Antibody Fv variants against a Bradyrhizobium NepR domain protein

The target was the anti-sigma factor NepR domain-containing protein from Bradyrhizobium.

Target sequence: MAKAVASDAKPDTATANSMPPARDPKLAVEEEYQMARRLNTVQSLELFIARHPDDPLAARARADLRSLSR

Starting Fv, with heavy (HC) and light (LC) chains each numbered sequentially: VH: QVQLVQSGAEVKKPGASVKVSCKASGYTFTGYIIHWVRQAPGQGLEWMGYIFPAIGLTSYHQNFKDRVTMTRDTSISTAYMELSRLRSDDTAVYYCARPPPGKPILLLIGIWGQGTTVTVSS VL: DIVMSQSPSSLSASVGDRVTITCKSSQSIYSDFRKKYNLAWYQQKPGKSPKLLIYWADKLESGVPDRFSGSGSGTDFTLTISSLQPEDFATYYCQQYYGTVTFGQGTKLEIK

Co-folded model of the target and the binder:
């Protein structure tokens, strides 16, 4: 994932954004998945899959989508 | 019907910033990403990045990462793209766009705004 | 970046001709989940926003004439116009949407 914008709305990296130290990319993807699950919509889960199609969590998101579709 | 309406043309000097707006209507704004794509005169389409308005999640193309900021105001269903430290080769038409309606294909682009011409000249 | 290479960069054809435009991705854009290639084609006329023609490599968007078709496998994709009409004068772009987004550099189609 590109670096997330915090609630104070600074963009990624140091210039226009007060960014914390770089995170482990796998933790960032996991956080992104948890946000998609919290929203729990077809759109949020489809976006996660589209962004991270090769991540193991994409398989989990696909299963979550099947659960939403009854 | 689904519509994206952009702010008007801008003329800027090198070194300035520009902020283009994109007002969405006819759908649930927070449910779909907004792409930003530009096109220099006589050139092809260049993807700049996107924002997912529900949470402000962004993805920027590497070529723009240091100069672009994409934001939104969900209360008025409006996305913004700000490009800083403008150069003459930033002269282009800037489009916002979103996925086509009725398809769960969130990185596909289907509905385009009308475009905003930004001219950067000395 | 997944690079999308289009060819030709331009071509001229007559009304009624069959034309083919190709696009090659630098790596796979196939979704195992969807069993589909993440490939779209767009038409853009001068002064206008692009218009979606084809998605999933071979699915025709609603309202697009059926003389347009898409095909492809692996990393090689084609857009075909079976009988060229005067209104098909435009520039055509391929786009991949697998994880990220990139466009091909475009193919300008001129009507003789």
């Amino acid at each position: 994932m590109a670096k997330a914008v915090a609630s104070d709305a600074k963009p990624d990296t140091a210039t226009a954004n007060s960014m914390p130290p770089a995170r482990d990319p796998k933790l960032a993807v996991e956080e992104e998945y948890q946000m998609a699950r919290r929203l729990n919509t077809v759109q949020s889960l489809e976006l996660f899959i589209a962004r991270h199609p090769d991540d193991p969590l994409a398989a989990r998101a696909r299963a979550d989508l099947r659960s939403l579709s009854r | 019907q689904v519509q994206l309406v952009q702010s008007g043309a801008e003329v800027k000097k090198p070194g300035a910033s520009v902020k283009v707006s994109c007002k969405a209507s006819g759908y649930t704004f927070t449910g779909y990403i907004i792409h930003w794509v530009r096109q220099a005169p006589g050139q092809g389409l260049e993807w700049m990045g996107y924002i997912f308005p529900a949470i402000g999640l962004t993805s920027y193309h590497q070529n723009f990462k240091d100069r672009v900021t994409m934001t939104r105001d969900t209360s008025i269903s409006t996305a913004y793209m700000e490009l800083s430290r403008l150069r003459s080769d930033d002269t282009a038409v800037y489009y916002c766009a979103r996925p086509p309606p009725g398809k769960p294909i969130l990185l596909l682009i289907g509905i385009w705004g009308q475009g905003t011409t930004v001219t950067v000249s000395s | 970046d997944i690079v999308m290479s289009q060819s030709p960069s331009s071509l001229s054809a007559s009304v009624g001709d069959r034309v083919t435009i190709t696009c090659k991705s630098s790596q796979s854009i196939y979704s195992d989940f969807r069993k589909k290639y993440n490939l779209a084609w767009y038409q853009q006329k001068p002064g206008k926003s692009p218009k979606l023609l084809i998605y999933w490599a071979d699915k025709l968007e609603s309202g697009v004439p059926d003389r347009f078709s898409g095909s492809g496998s692996g990393t090689d994709f084609t857009l075909t116009i079976s009988s060229l009409q005067p209104e098909d004068f435009a520039t055509y772009y391929c786009q991949q949407y697998y994880g990220t987004v990139t466009f091909g550099q475009g193919t300008k189609l001129e009507i003789k």

Every structure and every verdict on binding below came from computation, and none from experiment.

In the first round, HC Leu106Phe/LC Tyr98Trp underperformed the starting design in silico. HC Leu106 had rested against target Glu46 and Leu47, while LC Tyr98 had lain against target Pro53 and hydrogen-bonded to Asp54. The variant could not be placed reliably on the target. Extra bulk may have been responsible, but neither replacement could be singled out.

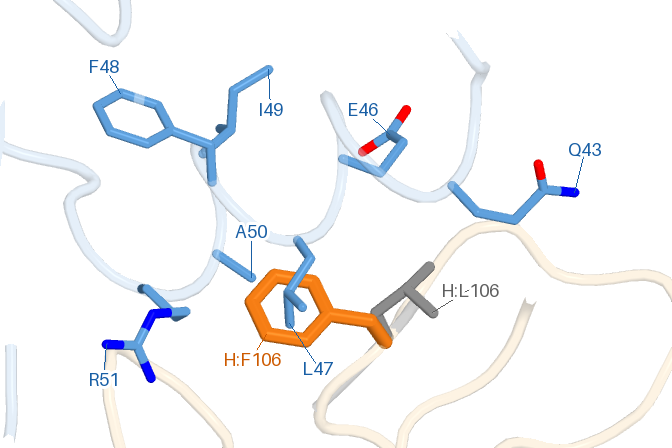
HC Leu106Phe overlaid on the earlier pose near target Glu46, Leu47 and Ala50, with the old side chain gray, the new one orange and target residues blue. These views use one predicted model apiece and draw its polar contacts as dashes; the discussion ignores those that don't recur across predictions.

Round two, HC Phe52Leu/Thr58Tyr, gave a poorer predicted binder than the start. The ring of HC Phe52 had met target Leu39, Ser44 and Leu47, whereas HC Thr58 had only grazed Asp12 and Arg51. No dependable complex emerged, and the cost of losing the ring could not be separated from that of enlarging a peripheral residue.

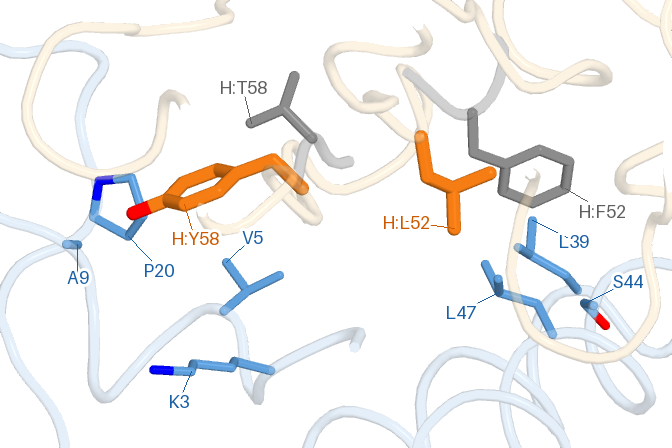
HC Phe52Leu/Thr58Tyr, with target residues including Leu39, Ser44 and Leu47.

For HC Pro104Trp in round three, the predicted effect was negative. This proline in the third heavy-chain loop had sat against target Glu46, and the variant's position was uncertain. A large indole may have fitted badly, or the loop may have needed proline's rigidity.

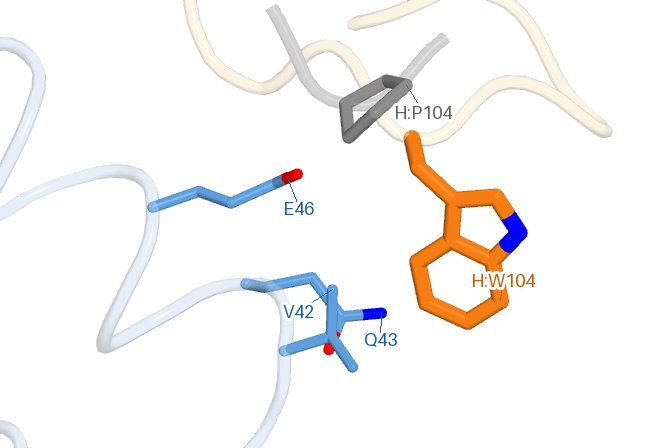
HC Pro104Trp beside target Val42, Gln43 and Glu46.

Round four introduced LC Phe33Tyr, which outperformed the start in silico and became the incumbent. In the first light-chain loop, phenylalanine had touched target Arg62; tyrosine kept that contact and also reached Ile49. The Fv shifted, and HC Leu106 lost touch with target Glu46. The added hydroxyl showed no hydrogen bond here, so broader packing was a plausible source of the gain.

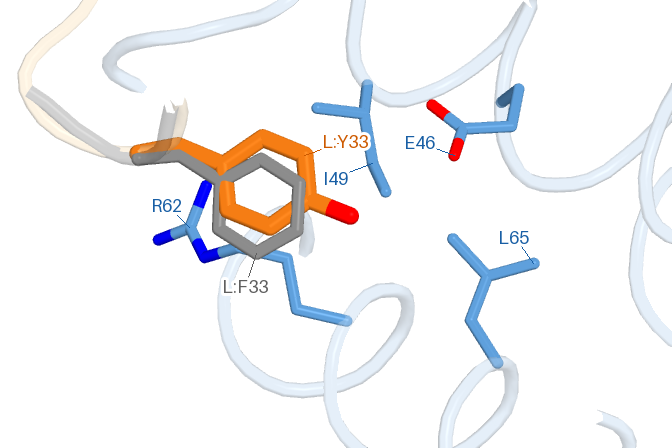
LC Phe33Tyr near target Glu46, Ile49, Arg62 and Leu65, with the old binder overlaid on the new pose.

With LC Arg34Tyr in round five, the design was far less likely to bind, by the model. Arginine had formed a salt bridge with target Glu46, which a neutral phenol could not reproduce. The variant had no well-defined placement, consistent with that charge pair serving as an anchor.

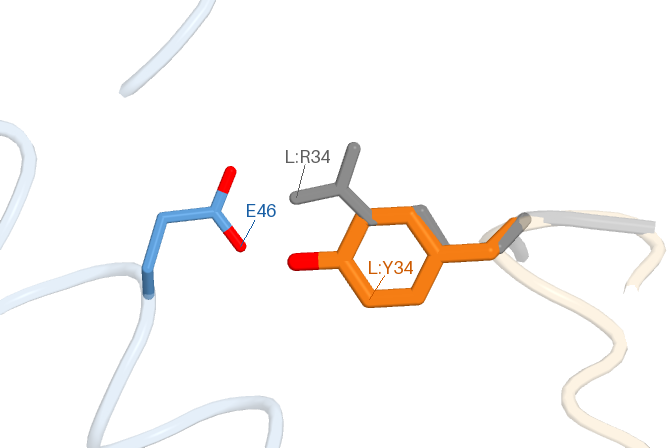
LC Arg34Tyr overlaid on the earlier pose beside target Glu46.

HC Leu107Val, in round six, underperformed the incumbent by a wide margin in silico. Leucine had lain against target Ala50, and the valine variant yielded no trustworthy complex. Because alanine projects so little from a helix, its partner probably needed leucine's longer reach.

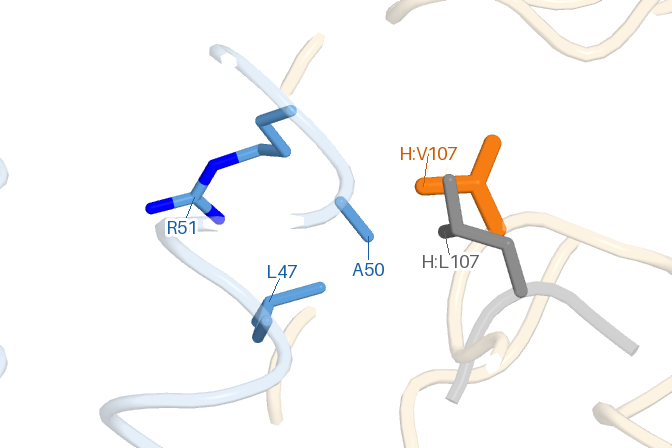
HC Leu107Val with target Leu47, Ala50 and Arg51.

Round seven tested HC Leu57Val, which was expected to be a much weaker binder. In the second heavy-chain loop, leucine had contacted target Glu32 and Arg51. The variant's binding mode was unresolved, but valine, shorter and branched next to the backbone, may have been unable to reach across to the target.

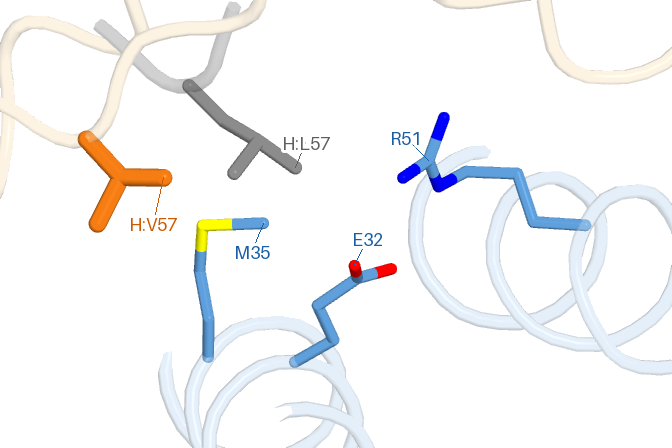
HC Leu57Val with target Glu32, Met35 and Arg51.

In round eight, HC Phe52Ser had a strongly negative predicted effect. Phenylalanine had covered target Leu39, Ser44 and Leu47, and without it the Fv found no convincing position. A small polar side chain presumably left this largely nonpolar patch uncovered.

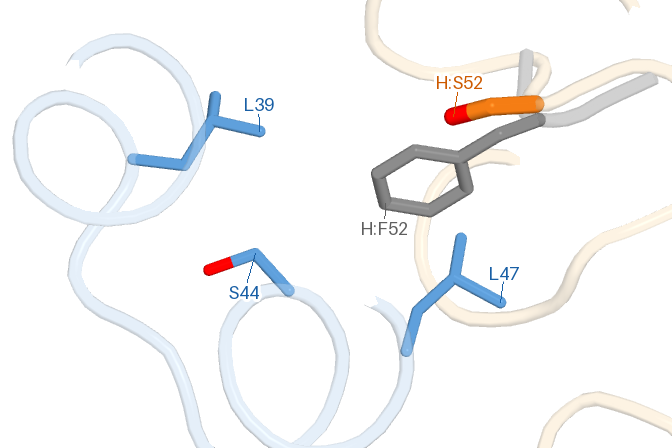
HC Phe52Ser overlaid on the earlier pose near target Leu39, Ser44 and Leu47.

LC Tyr98Arg, in round nine, produced a better predicted binder and was carried forward. This residue of the third light-chain loop still touched target Pro53, but its hydrogen bond to Asp54 became a salt bridge. As the Fv moved, HC Leu106 regained contact with target Glu46, and LC Tyr33 formed a hydrogen bond to the same glutamate. The benefit could have come from the charge pair, the repositioning or both.

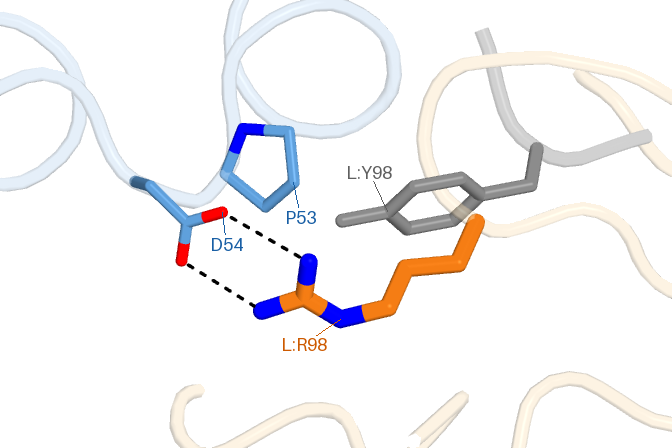
LC Tyr98Arg beside target Pro53 and Asp54.

Round ten, LC Tyr33Ile, left the design much less likely to bind, by the model. Tyrosine had contacted target Glu46, Ile49 and Arg62 and hydrogen-bonded to the glutamate. Isoleucine offered neither a flat ring nor a hydroxyl, which may explain why the variant could not be positioned with confidence.

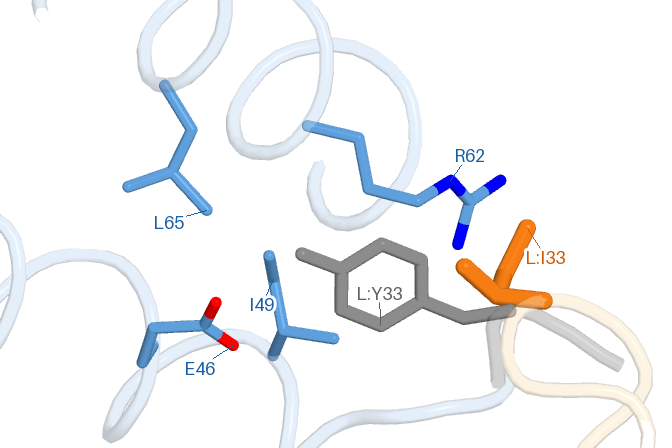
LC Tyr33Ile overlaid on the earlier pose near target Glu46, Ile49, Arg62 and Leu65.

In round eleven, HC Thr58Ile/Leu106Pro outperformed the incumbent in silico and replaced it. HC residue 58 stayed marginal, only brushing target Arg51. In a shifted pose, HC Pro106 kept leucine's contacts with target Glu46 and Leu47 and added Ala50. A compact, rigid ring may have suited this helix face, although neither replacement was tested alone.

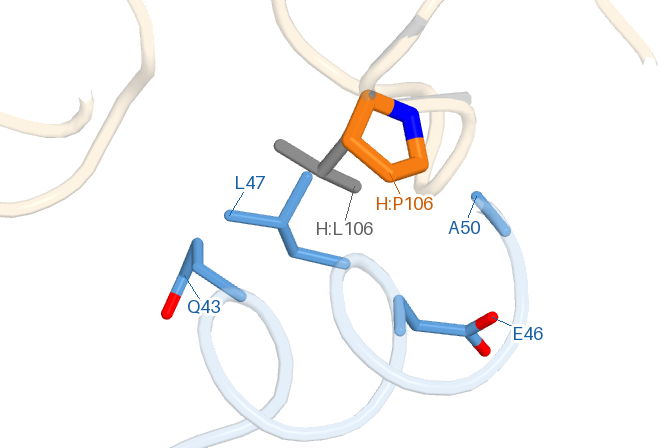
HC Leu106Pro with target Gln43, Glu46, Leu47 and Ala50.

Round twelve applied HC Phe52Ser to the new incumbent, and the predicted effect was negative. Of the ring's partners, target Leu39, Ser44 and Leu47, serine retained only a faint touch on Leu47. The Fv moved, separating HC Tyr32 from target Gln43 and HC Ala54 from target Leu39. The ring therefore seemed to help seat its neighbours as well.

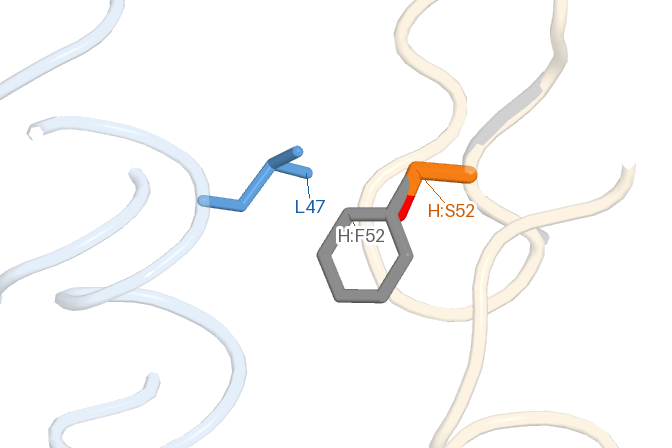
HC Phe52Ser near target Leu47, with the old binder overlaid on the new pose.

HC Phe52Leu/LC Arg34Tyr, in round thirteen, was a far poorer predicted binder. HC Leu52 held target Leu47 but gave up Leu39 and Ser44, and LC Tyr34 made a hydrogen bond to target Glu46 in place of the salt bridge. In the altered pose, LC Tyr33 also lost its hold on target Glu46 and Ile49. Both chains gave up interactions, so the penalty could not be assigned to one replacement.

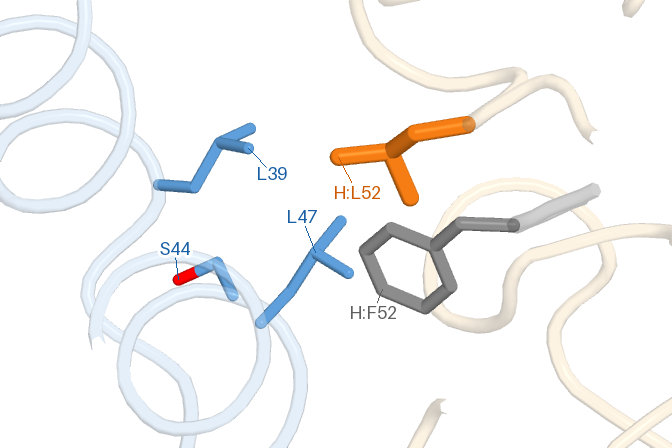
HC Phe52Leu with target Leu39, Ser44 and Leu47.

Round fourteen tried LC Arg98Ile, whose predicted effect was roughly neutral, and the incumbent stayed. Arginine's contacts with target Pro53 and Asp54 vanished, and isoleucine found no consistent partner. HC Tyr50 traded packing against target Arg51 for Leu47, HC Lys103 gained a backbone hydrogen bond to target Gln43, and HC Leu107 and LC Gly99 both let go of target Ala50. The Asp54 salt bridge thus appeared dispensable, perhaps because the new contacts compensated.

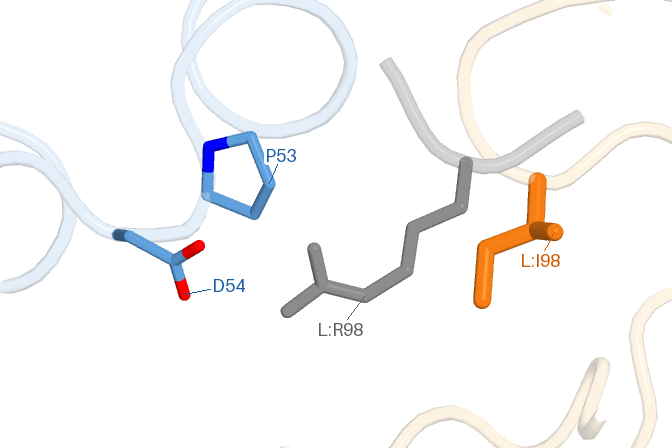
LC Arg98Ile beside target Pro53 and Asp54.

With HC Leu57Gln in round fifteen, the design was expected to be a stronger binder and became the incumbent. Leucine had touched target Glu32 and Arg51, whereas glutamine lay against Met35. The Fv resettled, HC Ser59 hydrogen-bonded to target Arg51, and HC Tyr50 and Leu107 both gained contact with target Leu47. Glutamine, longer than valine and more flexible than leucine, may have maintained contact while letting its neighbours fit more closely.

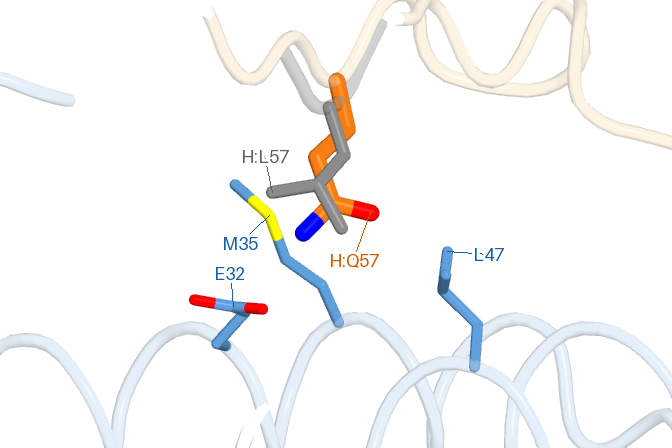
HC Leu57Gln near target Glu32, Met35 and Leu47, with the old binder overlaid on the new pose.

In round sixteen, HC Ile33Tyr underperformed severely in silico. This isoleucine in the first heavy-chain loop had pressed against target Leu47, and no reliable arrangement was found for the variant. With several binder side chains already around that leucine, there was probably little room for a phenol ring.

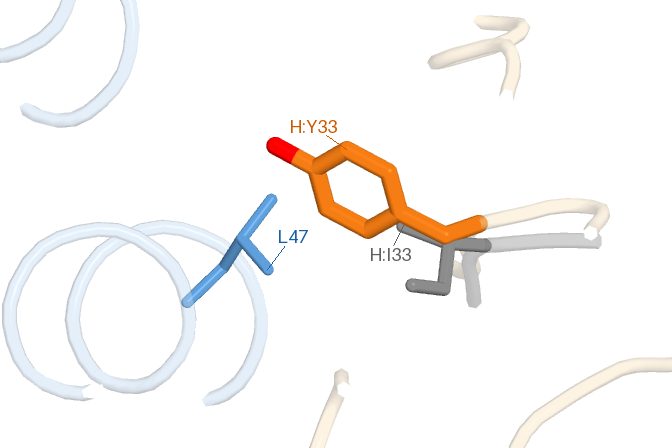
HC Ile33Tyr beside target Leu47.

Round seventeen, LC Gly99Trp, gave a much poorer predicted binder. Glycine's main chain had hydrogen-bonded to that of target Ala50; tryptophan lost this bond and leaned on Pro53. As the Fv shifted, HC Gln57 left target Met35 for Arg51 and a hydrogen bond to Glu32. Target Arg51 gained a backbone hydrogen bond with HC Ile58 but lost its packing with HC Tyr50 and its bond to HC Ser59. The indole likely prevented the close backbone approach that glycine had allowed.

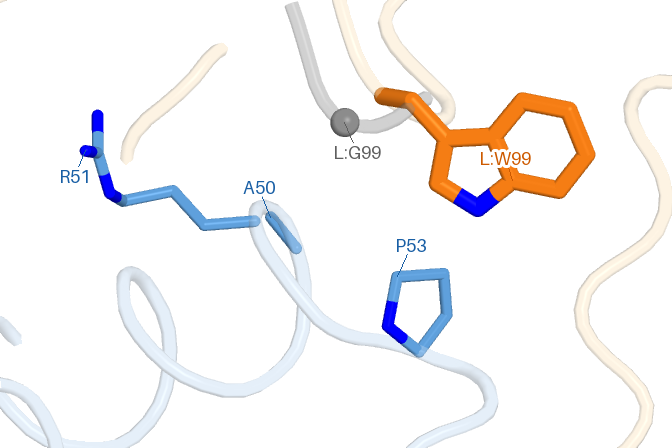
LC Gly99Trp with target Ala50, Arg51 and Pro53.

The best design overall was the incumbent from round fifteen, carrying HC Leu57Gln/Thr58Ile/Leu106Pro and LC Phe33Tyr/Tyr98Arg. It was a far better predicted binder than the start, and its interface was modelled with confidence.

Final sequence: VH: QVQLVQSGAEVKKPGASVKVSCKASGYTFTGYIIHWVRQAPGQGLEWMGYIFPAIGQISYHQNFKDRVTMTRDTSISTAYMELSRLRSDDTAVYYCARPPPGKPIPLLIGIWGQGTTVTVSS VL: DIVMSQSPSSLSASVGDRVTITCKSSQSIYSDYRKKYNLAWYQQKPGKSPKLLIYWADKLESGVPDRFSGSGSGTDFTLTISSLQPEDFATYYCQQYRGTVTFGQGTKLEIK

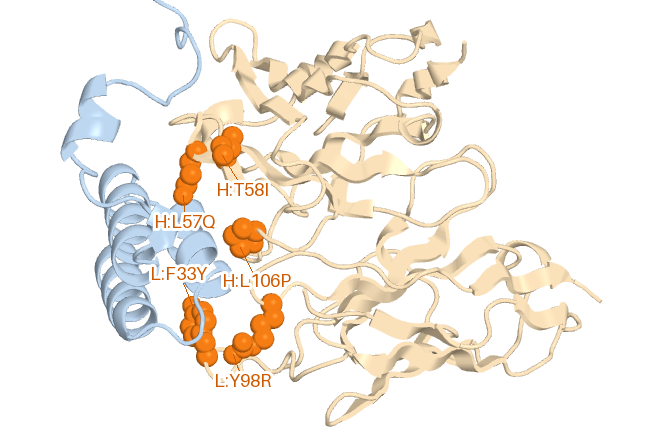
The whole final complex, with the target pale blue, the binder pale orange and side chains that differ from the start as orange spheres.

The predictions favored a binder that enclosed the target's nonpolar helical surface at Leu39, Leu47 and Ala50. This called for an aromatic ring at HC 52, isoleucine at HC 33 and the reach of leucine at HC 107. Prolines at HC 104 and 106 lay alongside, although the latter was only assessed together with HC Ile58. Target Glu46 was best served by a positive charge at LC 34 and a hydroxyl-bearing ring at LC 33, while glycine at LC 99 allowed a backbone hydrogen bond to target Ala50.

Toward the edges, the predictions preferred flexible glutamine at HC 57, near target Met35, and accepted either arginine or isoleucine at LC 98, near target Asp54. They disfavored shortening the side chains at HC 52, 57 and 107, removing the ring at LC 33 or the charge at LC 34, and placing bulky aromatics at HC 33, HC 104 or LC 99.